# Mutating an antibody Fv against a cytoplasmic protein from Labrys

The binder covers a surface made largely of loops, where cysteines, aromatic rings and aliphatic side chains lie beside a cluster of acidic residues, with helices at the edge. The target is a cytoplasmic protein from Labrys, possibly just one domain of it. Every structure and binding outcome here is a computed prediction, and none is an experimental measurement.

Target: MRTTLVAWAVQPVSSRGEVANHGLRHEDAKMAYSREMLERAHRQTTNHRQELEKSASCGCFYCCQTFTVAKIEEWIDDEEGTALCPYCGIDSLIGSASGYPVNDREFLQAMHKLWFE

Starting Fv: VH: EVQLQESGPSLVKPSQTLSLTCSVTGDFSPNGMYSWIRKFPGNKLEYMGYILYDGNTGYHPSLKSRISITRDTSKNQYYLQLNSVTTEDTATYYCARIRPEYWGQGTSVTVSS VL: DIVLTQSPATLSVTPGDSVSLSCRASQSISRRLHWYQQKSHESPRLLIKYIKSLASGIPSRFSGSGSGTDFTLSINSVETEDFGMYFCQQRYKKHFTFGGGTKLEIK

A model of the two together, with the target as the first chain:
């Protein structure tokens, strides 16, 4: 079922850390993206070849770099393919076609903090 | 190709600070991730920490209070500082680039009075 | 911490033997298990990533298998150049950790 997740998951306030940080209380600045959203976003890191091939860009939340899908050189051969980051080699890529704000550095940094700190 | 070479003292006294340099030569991308790893006597490996392209770091929890990893991208150098060393810090220290995967040859450090 | 336990600690074999090295994780690490080789007087070298994907330049006599918490590195017909230390590593969450290693030595 294709939900309006894109609208909720990437709400303008939540998606743009600079705006969210300014409009939020001190504690909310660190939680501009909800934990629930970040946990759902992680599910887009595997078996995602079709989604990545439709994406204008993708972001790695281990090294927090954003790049075009053409930079991807290596895939794990699972059911639909899982891409590895061309810079750090970690299976932590999310494509822009997912609707998550992969071009927002603060989103990638929030993901990094949740999963790798 | 890319080569990594560790340098620094081979002998450090307890309570002093261990400072090591990783010099990177060859074709070099600023987008890479670099790590410090050490091998203790007895062949145990410990992943000490990393530094990302943007300067953010992550450290092994047992080292977090006394480790610092820094860099100077204009010199293609990466640095390890480990404060308040004890004899338990005696090890061979490696720097490594993760992708493509390159390791330095390692430098042996003994902590002894 | 995610603890990786490797067994056996030492494995003595004759060239031509086929062997399996075990790595067990203290919790599920999904497929995020990697294998390193370290020969005498050399730095560690990545052999296998994500359980079974051979790193560039690694001979096909090396293979990996397993899932979740139990992983195996297999070497089909050990060659004299294969003797040395073998380490598993997890890159699943937080800080990366290595197993204690298995020494592969000539009988």
């Amino acid at each position: 079922m294709r939900t309006t997740l894109v609208a909720w998951a990437v709400q303008p306030v939540s998606s743009r850390g600079e705006v969210a940080n300014h409009g939020l209380r001190h504690e909310d600045a660190k939680m501009a993206y909800s934990r629930e959203m970040l946990e759902r976003a992680h599910r887009q890191t595997t078996n995602h070849r079709q989604e990545l091939e439709k994406s204008a860009s993708c972001g790695c939340f281990y090294c927090c770099q954003t790049f075009t899908v053409a930079k991807i050189e290596e895939w794990i051969d699972d059911e639909e393919g899982t891409a590895l980051c061309p810079y750090c080699g970690i299976d932590s890529l999310i494509g822009s076609a997912s609707g998550y704000p992969v071009n927002d550095r603060e989103f990638l940094q929030a993901m990094h903090k949740l999963w790798f700190e | 190709e890319v080569q990594l070479q560790e340098s620094g003292p081979s002998l450090v006294k307890p309570s002093q600070t261990l400072s090591l340099t990783c010099s990177v030569t060859g074709d070099f991308s600023p987008n890479g991730m670099y790590s410090w790893i050490r091998k203790f006597p007895g062949n145990k490996l410990e992943y000490m920490g990393y530094i990302l392209y943007d300067g953010n770091t992550g450290y092994h929890p047992s080292l977090k209070s006394r480790i610092s990893i820094t860099r100077d991208t204009s010199k293609n150098q990466y640095y390890l500082q480990l404060n308040s060393v004890t004899t338990e810090d005696t090890a061979t220290y490696y720097c490594a680039r993760i992708r493509p995967e390159y390791w330095g040859q390692g430098t042996s450090v003994t902590v002894s009075s | 911490d995610i603890v990786l336990t490797q067994s056996p600690a030492t494995l003595s074999v004759t060239p031509g033997d086929s062997v399996s090295l075990s790595c067990r994780a203290s919790q599920s690490i999904s497929r995020r298990l990697h294998w390193y080789q370290q020969k005498s007087h050399e730095s560690p070298r990545l052999l296998i990533k994500y359980i079974k994907s051979l790193a560039s330049g690694i001979p096909s006599r090396f293979s990996g298998s397993g899932s979740g918490t139990d992983f195996t590195l297999s070497i089909n017909s050990v060659e004299t150049e294969d003797f040395g230390m073998y380490f598993c590593q997890q890159r699943y969450k937080k800080h990366f950790t290595f197993g204690g290693g298995t020494k592969l030595e000539i009988k």

Numbering runs sequentially along each chain, without an antibody numbering scheme. Binder residues carry VH or VL, and all others belong to the target. Each step mutates the running best and is compared with it.

## Step 1: VH G32V, VL S53T and VL K94D

These mutations in CDR-H1, CDR-L2 and CDR-L3 together improve predicted binding, and all are carried forward. VH Val32 brushes Pro86 and Tyr87, and VL Thr53 rests against Ile76, where neither predecessor made a lasting contact. VL Asp94 keeps the lysine's backbone hydrogen bond to Trp115. Nearby, VH Met33 gains a backbone bond to Tyr87, while VH Tyr50 loses its bond to His112. Added nonpolar contact may help, but no single mutation can take the credit.

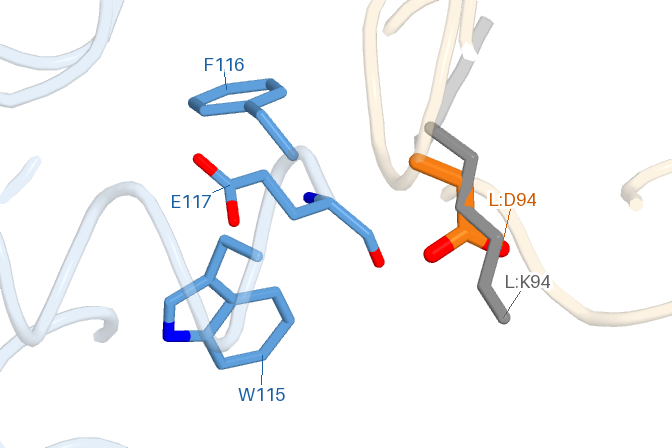
VL K94D near Trp115, Phe116 and Glu117, with the old side chain gray, the new one orange and target residues blue. These views use one predicted model apiece and draw its polar contacts as dashes; the text follows the consensus of the predictions, so the two can differ.

## Step 2: VH R99G

Glycine at this CDR-H3 position is favored by the calculation and joins the running best. The arginine formed salt bridges with Glu73 and Glu74 and hydrogen-bonded to the Pro86 backbone. Glycine gives these up and makes a backbone-to-backbone hydrogen bond with Cys88. Removing the side chain probably lets the two loops approach more closely, which can be worth more than exposed salt bridges.

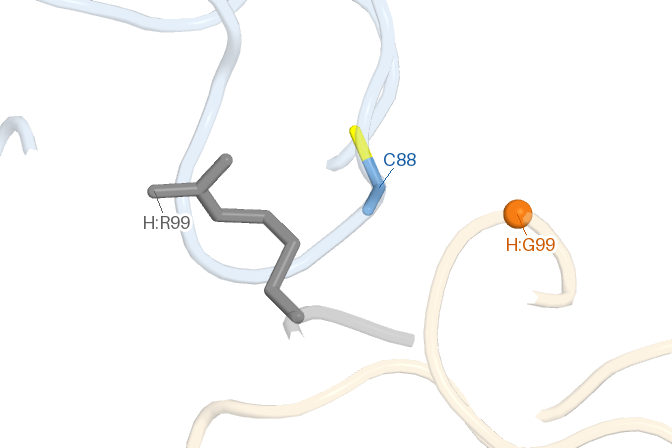
VH R99G beside Cys88, with the old binder laid onto the new pose.

## Step 3: VL R32Q

This CDR-L1 mutation leaves predicted binding essentially unchanged and is not kept. The arginine lay against Phe116 and formed a salt bridge with Asp91, whereas glutamine offers a neutral hydrogen bond to Asp91. A polar partner seems sufficient here.

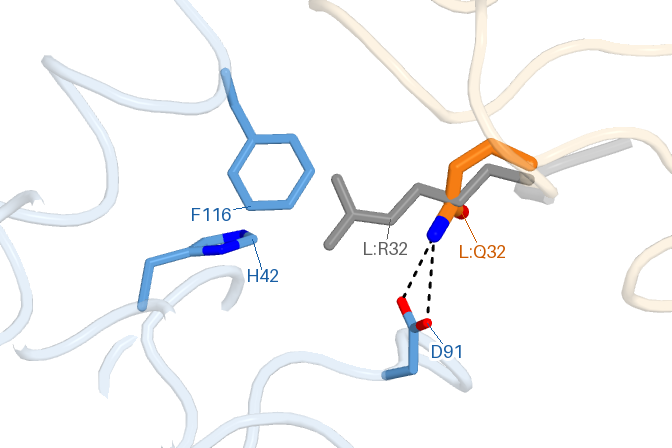
VL R32Q with His42, Asp91 and Phe116.

## Step 4: VH I98G

The glycine variant scores below the running best. VH Ile98, in CDR-H3, sits against Cys88, which glycine only grazes. Lost nonpolar contact and a more flexible loop are plausible causes, so what suits VH position 99 does not transfer to its neighbor.

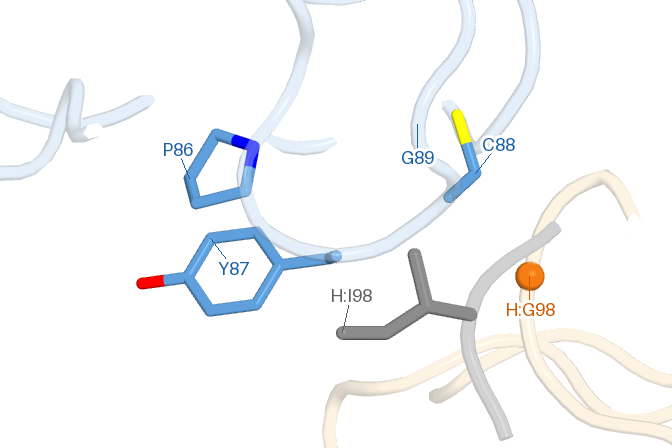
VH I98G beside Pro86, Tyr87, Cys88 and Gly89.

## Step 5: VH G99L

Leucine here is expected to reduce affinity sharply. It contacts Gly89, but the glycine's backbone bond to Cys88 disappears. Since both arginine and leucine fare worse than glycine, this part of CDR-H3 appears to have little room for a large side chain, whether charged or nonpolar.

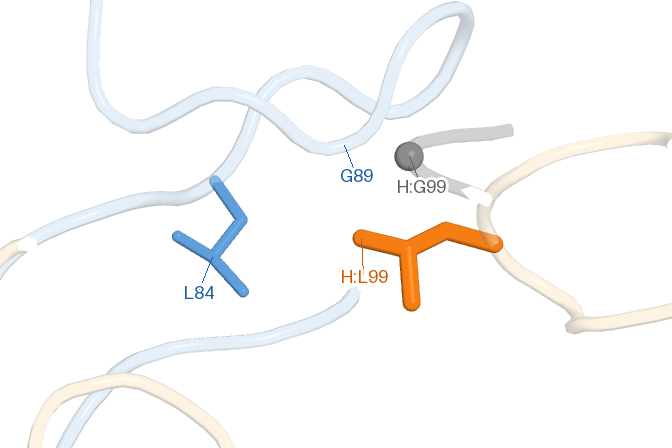
VH G99L near Leu84 and Gly89, with the old binder laid onto the new pose.

## Step 6: VH G99I, VL R31N and VL Y50K

The combination is disfavored by the calculation. VH Ile99 meets Gly89 and Ile90 in place of the backbone bond to Cys88. In CDR-L1, VL Asn31 loses the arginine's salt bridges to Asp78 and Asp91. In CDR-L2, VL Lys50 gains a salt bridge to Asp91 but gives up the tyrosine's Leu84 contact and its bonds to the target backbone. Bulk at VH position 99 is a suspect, though the effects cannot be separated.

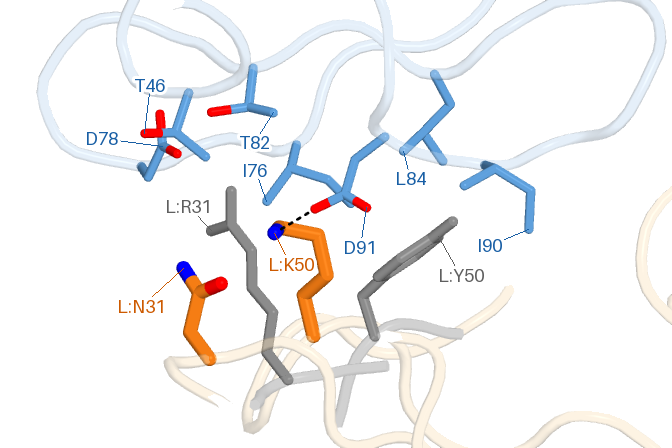
VL Y50K and VL R31N with Ile76, Asp78, Thr82, Leu84 and Asp91.

## Step 7: VL R31S

Predicted binding is reduced with serine. VL Arg31 lies along Ile76, hydrogen-bonds to Thr82 and pairs with Asp78 and Asp91, while serine makes no persistent contact. This acidic pocket seems to call for a long, positively charged side chain.

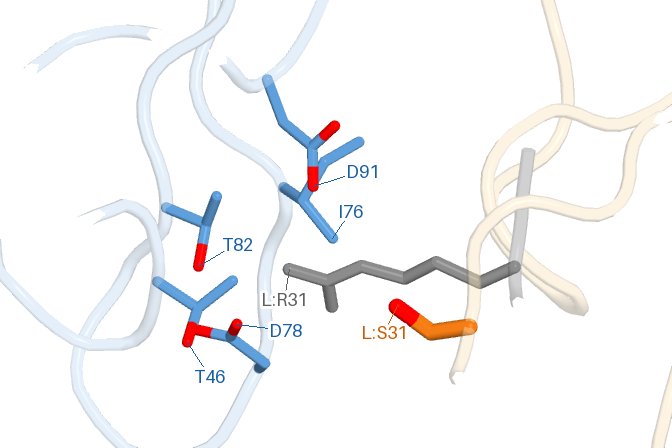
VL R31S with Ile76, Asp78, Thr82 and Asp91.

## Step 8: VH Y53G

This CDR-H2 variant scores level with the running best and is set aside. The tyrosine covered Cys64 and Gln65 and hydrogen-bonded to the Cys64 backbone, whereas glycine hardly reaches Gln65. The bond from VH Gly99 to Cys88 also goes, which suggests that it is not the whole reason glycine suits that position. The contacts do not explain why these losses are tolerated.

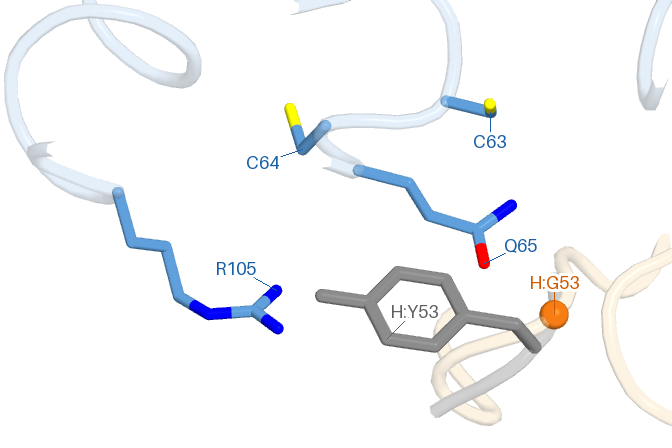
VH Y53G beside Cys63, Cys64, Gln65 and Arg105.

## Step 9: VH Y50M

Methionine in this CDR-H2 position makes no clear difference to predicted binding, so tyrosine stays. Both side chains lean on Tyr62, suggesting that nonpolar bulk serves here with or without a ring.

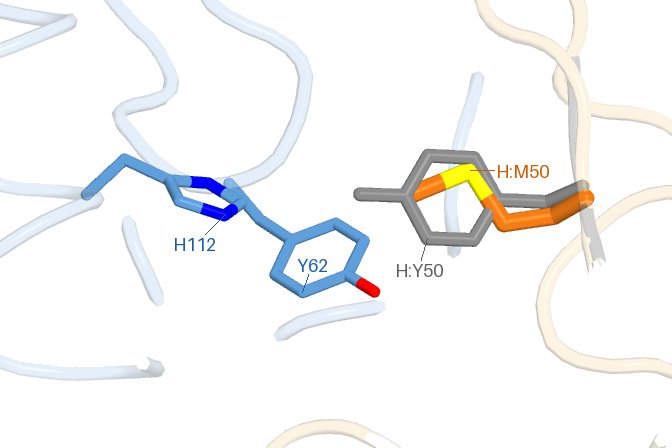
VH Y50M with Tyr62 and His112.

## Step 10: VL Y50H

The calculation is indifferent to histidine here, and the running best stands. The smaller ring still meets Ile76 and Leu84 but loses the tyrosine's hydrogen bonds to the backbone of Gly89 and Asp91. VL Arg32 picks up a bond to the Asp91 backbone. That may compensate, or covering the aliphatic patch may be what matters most.

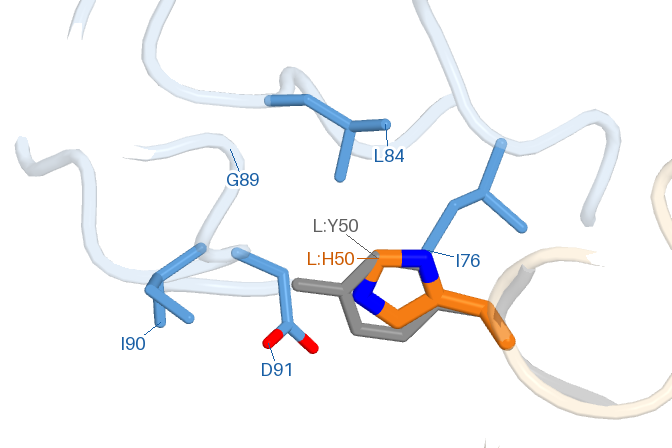
VL Y50H with Ile76, Leu84, Gly89 and Asp91.

## Step 11: VL R31H

With histidine, the design scores below the running best. It hydrogen-bonds to Asp91, but the arginine's salt bridges and its contacts with Ile76 and Thr82 are gone. Shorter and mostly uncharged, histidine probably falls short for the same reasons as serine.

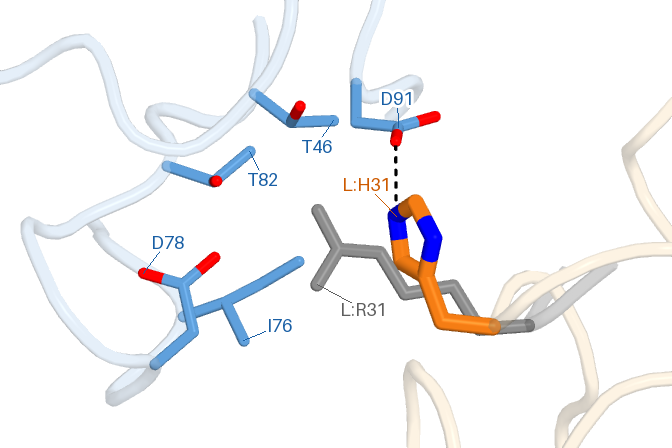
VL R31H with Ile76, Asp78, Thr82 and Asp91.

## Step 12: VH L52M, VH I98F and VL F96Y

Together these are expected to reduce affinity. VH Met52 in CDR-H2 adds Tyr62 to its Cys63 contact, and VH Phe98 spreads from Cys88 onto Pro86 and Tyr87. VL Tyr96 in CDR-L3 hydrogen-bonds to Tyr62 but leaves Ile90, and VH Gly99 loses its bond to Cys88. Crowding by the larger residues is possible, but none is tested alone.

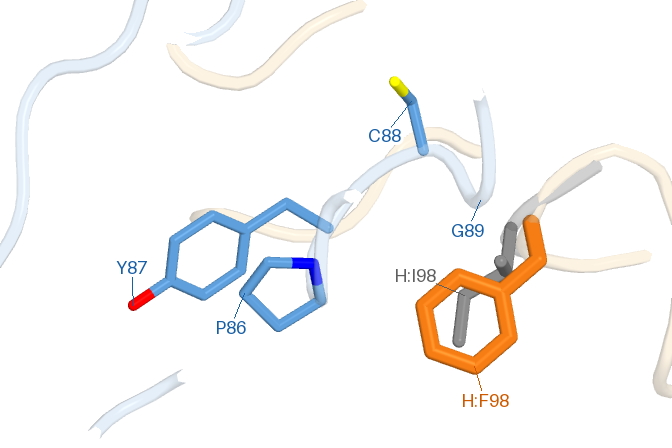
VH I98F beside Pro86, Tyr87, Cys88 and Gly89.

## Step 13: VL T53D

Predicted binding is unchanged by aspartate, which is not adopted. The threonine only skims Ile76 in the running best, while aspartate lies against it and hydrogen-bonds to the Asp77 backbone. The cost of placing a negative charge near an acidic loop may offset these gains.

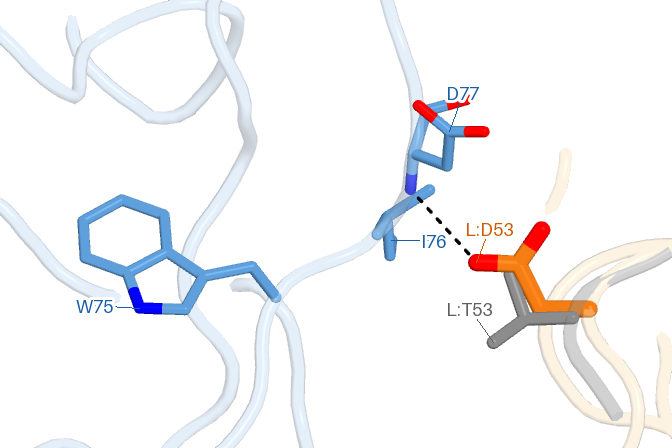
VL T53D with Trp75, Ile76 and Asp77.

## Step 14: VH N56Q

Lengthening this CDR-H2 amide is neither favored nor disfavored by the calculation, so asparagine remains. It has a glancing contact with Arg105, and glutamine adds an equally light one with Gln109. The position seems too peripheral for the change to matter.

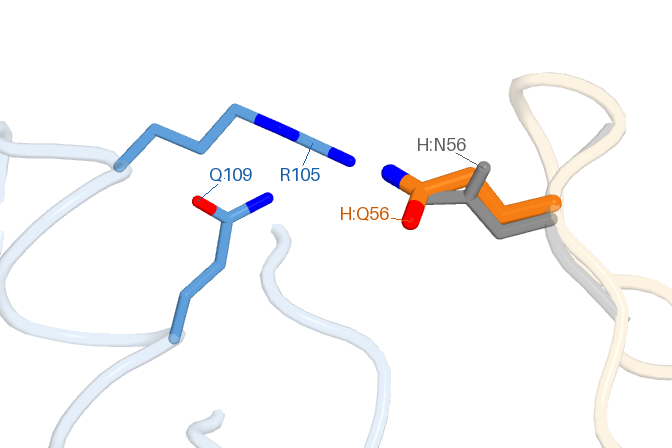
VH N56Q near Arg105 and Gln109.

## Step 15: VL R31K, VL R32L and VL F96I

Predicted binding falls with this trio. VL Lys31 keeps the positive charge but forms none of the arginine's salt bridges. VL Leu32 cannot pair with Asp91, and VL Ile96 loses the phenylalanine's contacts with Tyr62 and Ile90. Any of these could contribute, although the lysine's weak contacts hint that arginine's broad guanidinium group matters as well as its charge.

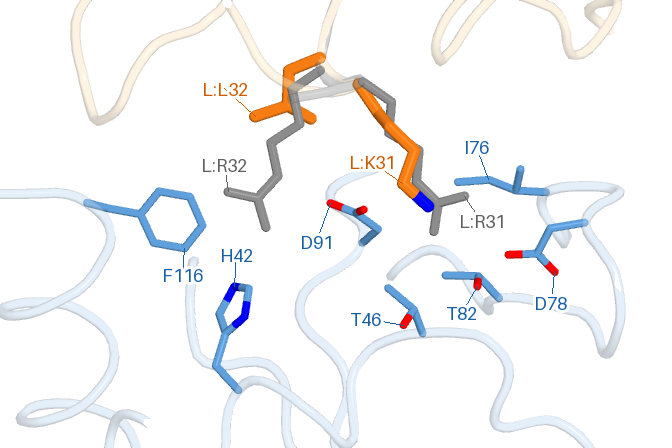
VL R31K and VL R32L with Thr46, Ile76, Asp78, Asp91 and Phe116.

## Step 16: VL D94Y

Tyrosine is disfavored by the calculation. In the running best as now modelled, VL Asp94 hydrogen-bonds to Tyr62 and His112, nestles against Phe116 and shares a backbone bond with it. Tyrosine retains only that backbone bond. A short hydrogen-bond acceptor appears to fit here better than a large ring, and this comparison isolates the value of the aspartate against one alternative.

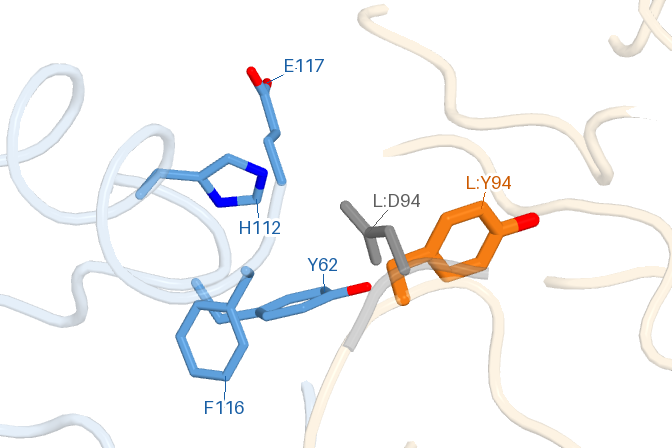
VL D94Y with Tyr62, His112, Phe116 and Glu117.

## Step 17: VH I98L, VL T53P and VL Y92R

This set scores about the same as the running best and is not carried forward. VH Leu98 keeps the Cys88 contact and adds Tyr87, and VL Pro53 skims Ile76 much as threonine does. In CDR-L3, VL Arg92 turns the tyrosine's faint contact with Trp115 into a closer one with a bond to its backbone, while VL Lys93 shifts its own bond from Trp115 to Glu117. The changes may each be neutral or may cancel out.

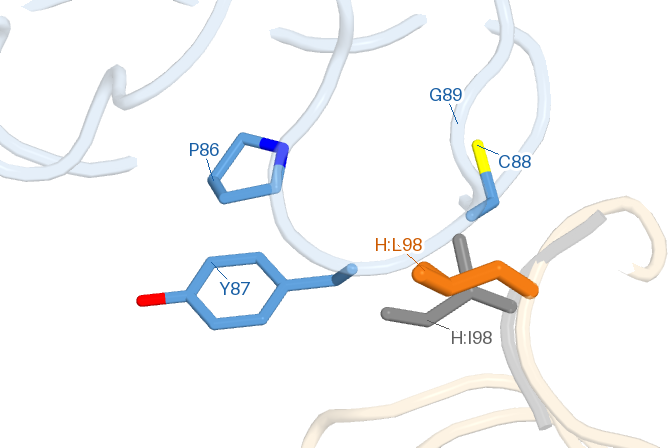
VH I98L beside Pro86, Tyr87, Cys88 and Gly89.

## Step 18: VH D54S, VL R32Q and VL D94K

The three mutations greatly reduce predicted binding. VH Ser54 in CDR-H2 loses the aspartate's salt bridge to Arg105. VL Lys94 keeps the backbone bond to Phe116 but loses the bonds to Tyr62 and His112. VL Gln32 again trades its salt bridge with Asp91 for a hydrogen bond. That trade was neutral alone, so the loss of one or both aspartates is the likelier cause.

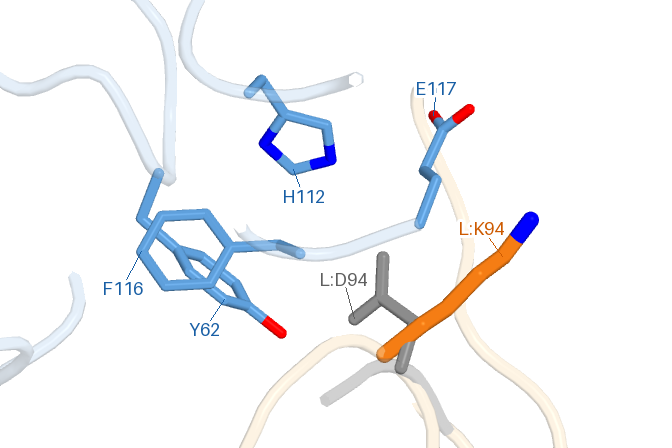
VL D94K with Tyr62, His112, Phe116 and Glu117.

## The resulting design and what the target wants

The best design overall is the one from step 2, carrying VH G32V, VH R99G, VL S53T and VL K94D. It scores far above the starting Fv, and its interface is predicted with confidence.

Final Fv: VH: EVQLQESGPSLVKPSQTLSLTCSVTGDFSPNVMYSWIRKFPGNKLEYMGYILYDGNTGYHPSLKSRISITRDTSKNQYYLQLNSVTTEDTATYYCARIGPEYWGQGTSVTVSS VL: DIVLTQSPATLSVTPGDSVSLSCRASQSISRRLHWYQQKSHESPRLLIKYIKTLASGIPSRFSGSGSGTDFTLSINSVETEDFGMYFCQQRYKDHFTFGGGTKLEIK

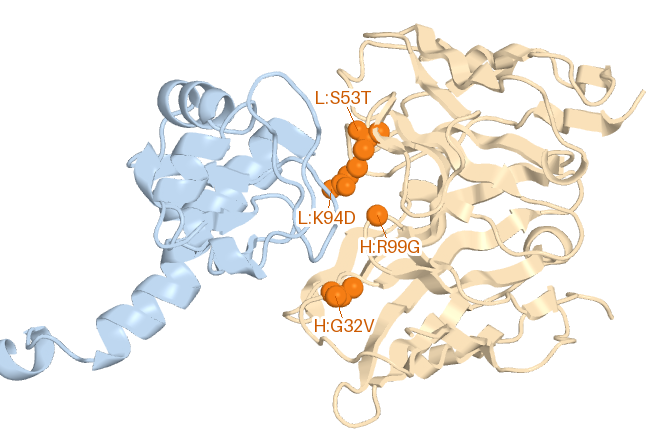
The final complex, with the target pale blue, the binder pale orange and side chains that differ from the start as orange spheres.

The predictions favor a close fit to the loop around Cys88, with glycine at VH position 99 and a medium-sized aliphatic residue at VH position 98. They favor arginine at VL position 31, reaching Asp78 and Asp91, and aspartate at VL position 94, bonding to Tyr62 and His112. VL Phe96 against Tyr62 and Ile90, and VH Asp54 paired with Arg105, look worth keeping, though both were changed only in combinations.

Elsewhere the predictions allow more freedom. Tyrosine or methionine suits VH position 50, tyrosine or histidine suits VL position 50, and arginine or glutamine suits VL position 32. VH positions 53 and 56 and VL position 53 tolerate the single substitutions tried.

The changes to avoid, by these calculations, are adding bulk at VH position 99, stripping the side chain from VH position 98, shortening and neutralizing VL Arg31, and replacing VL Asp94 with a large residue.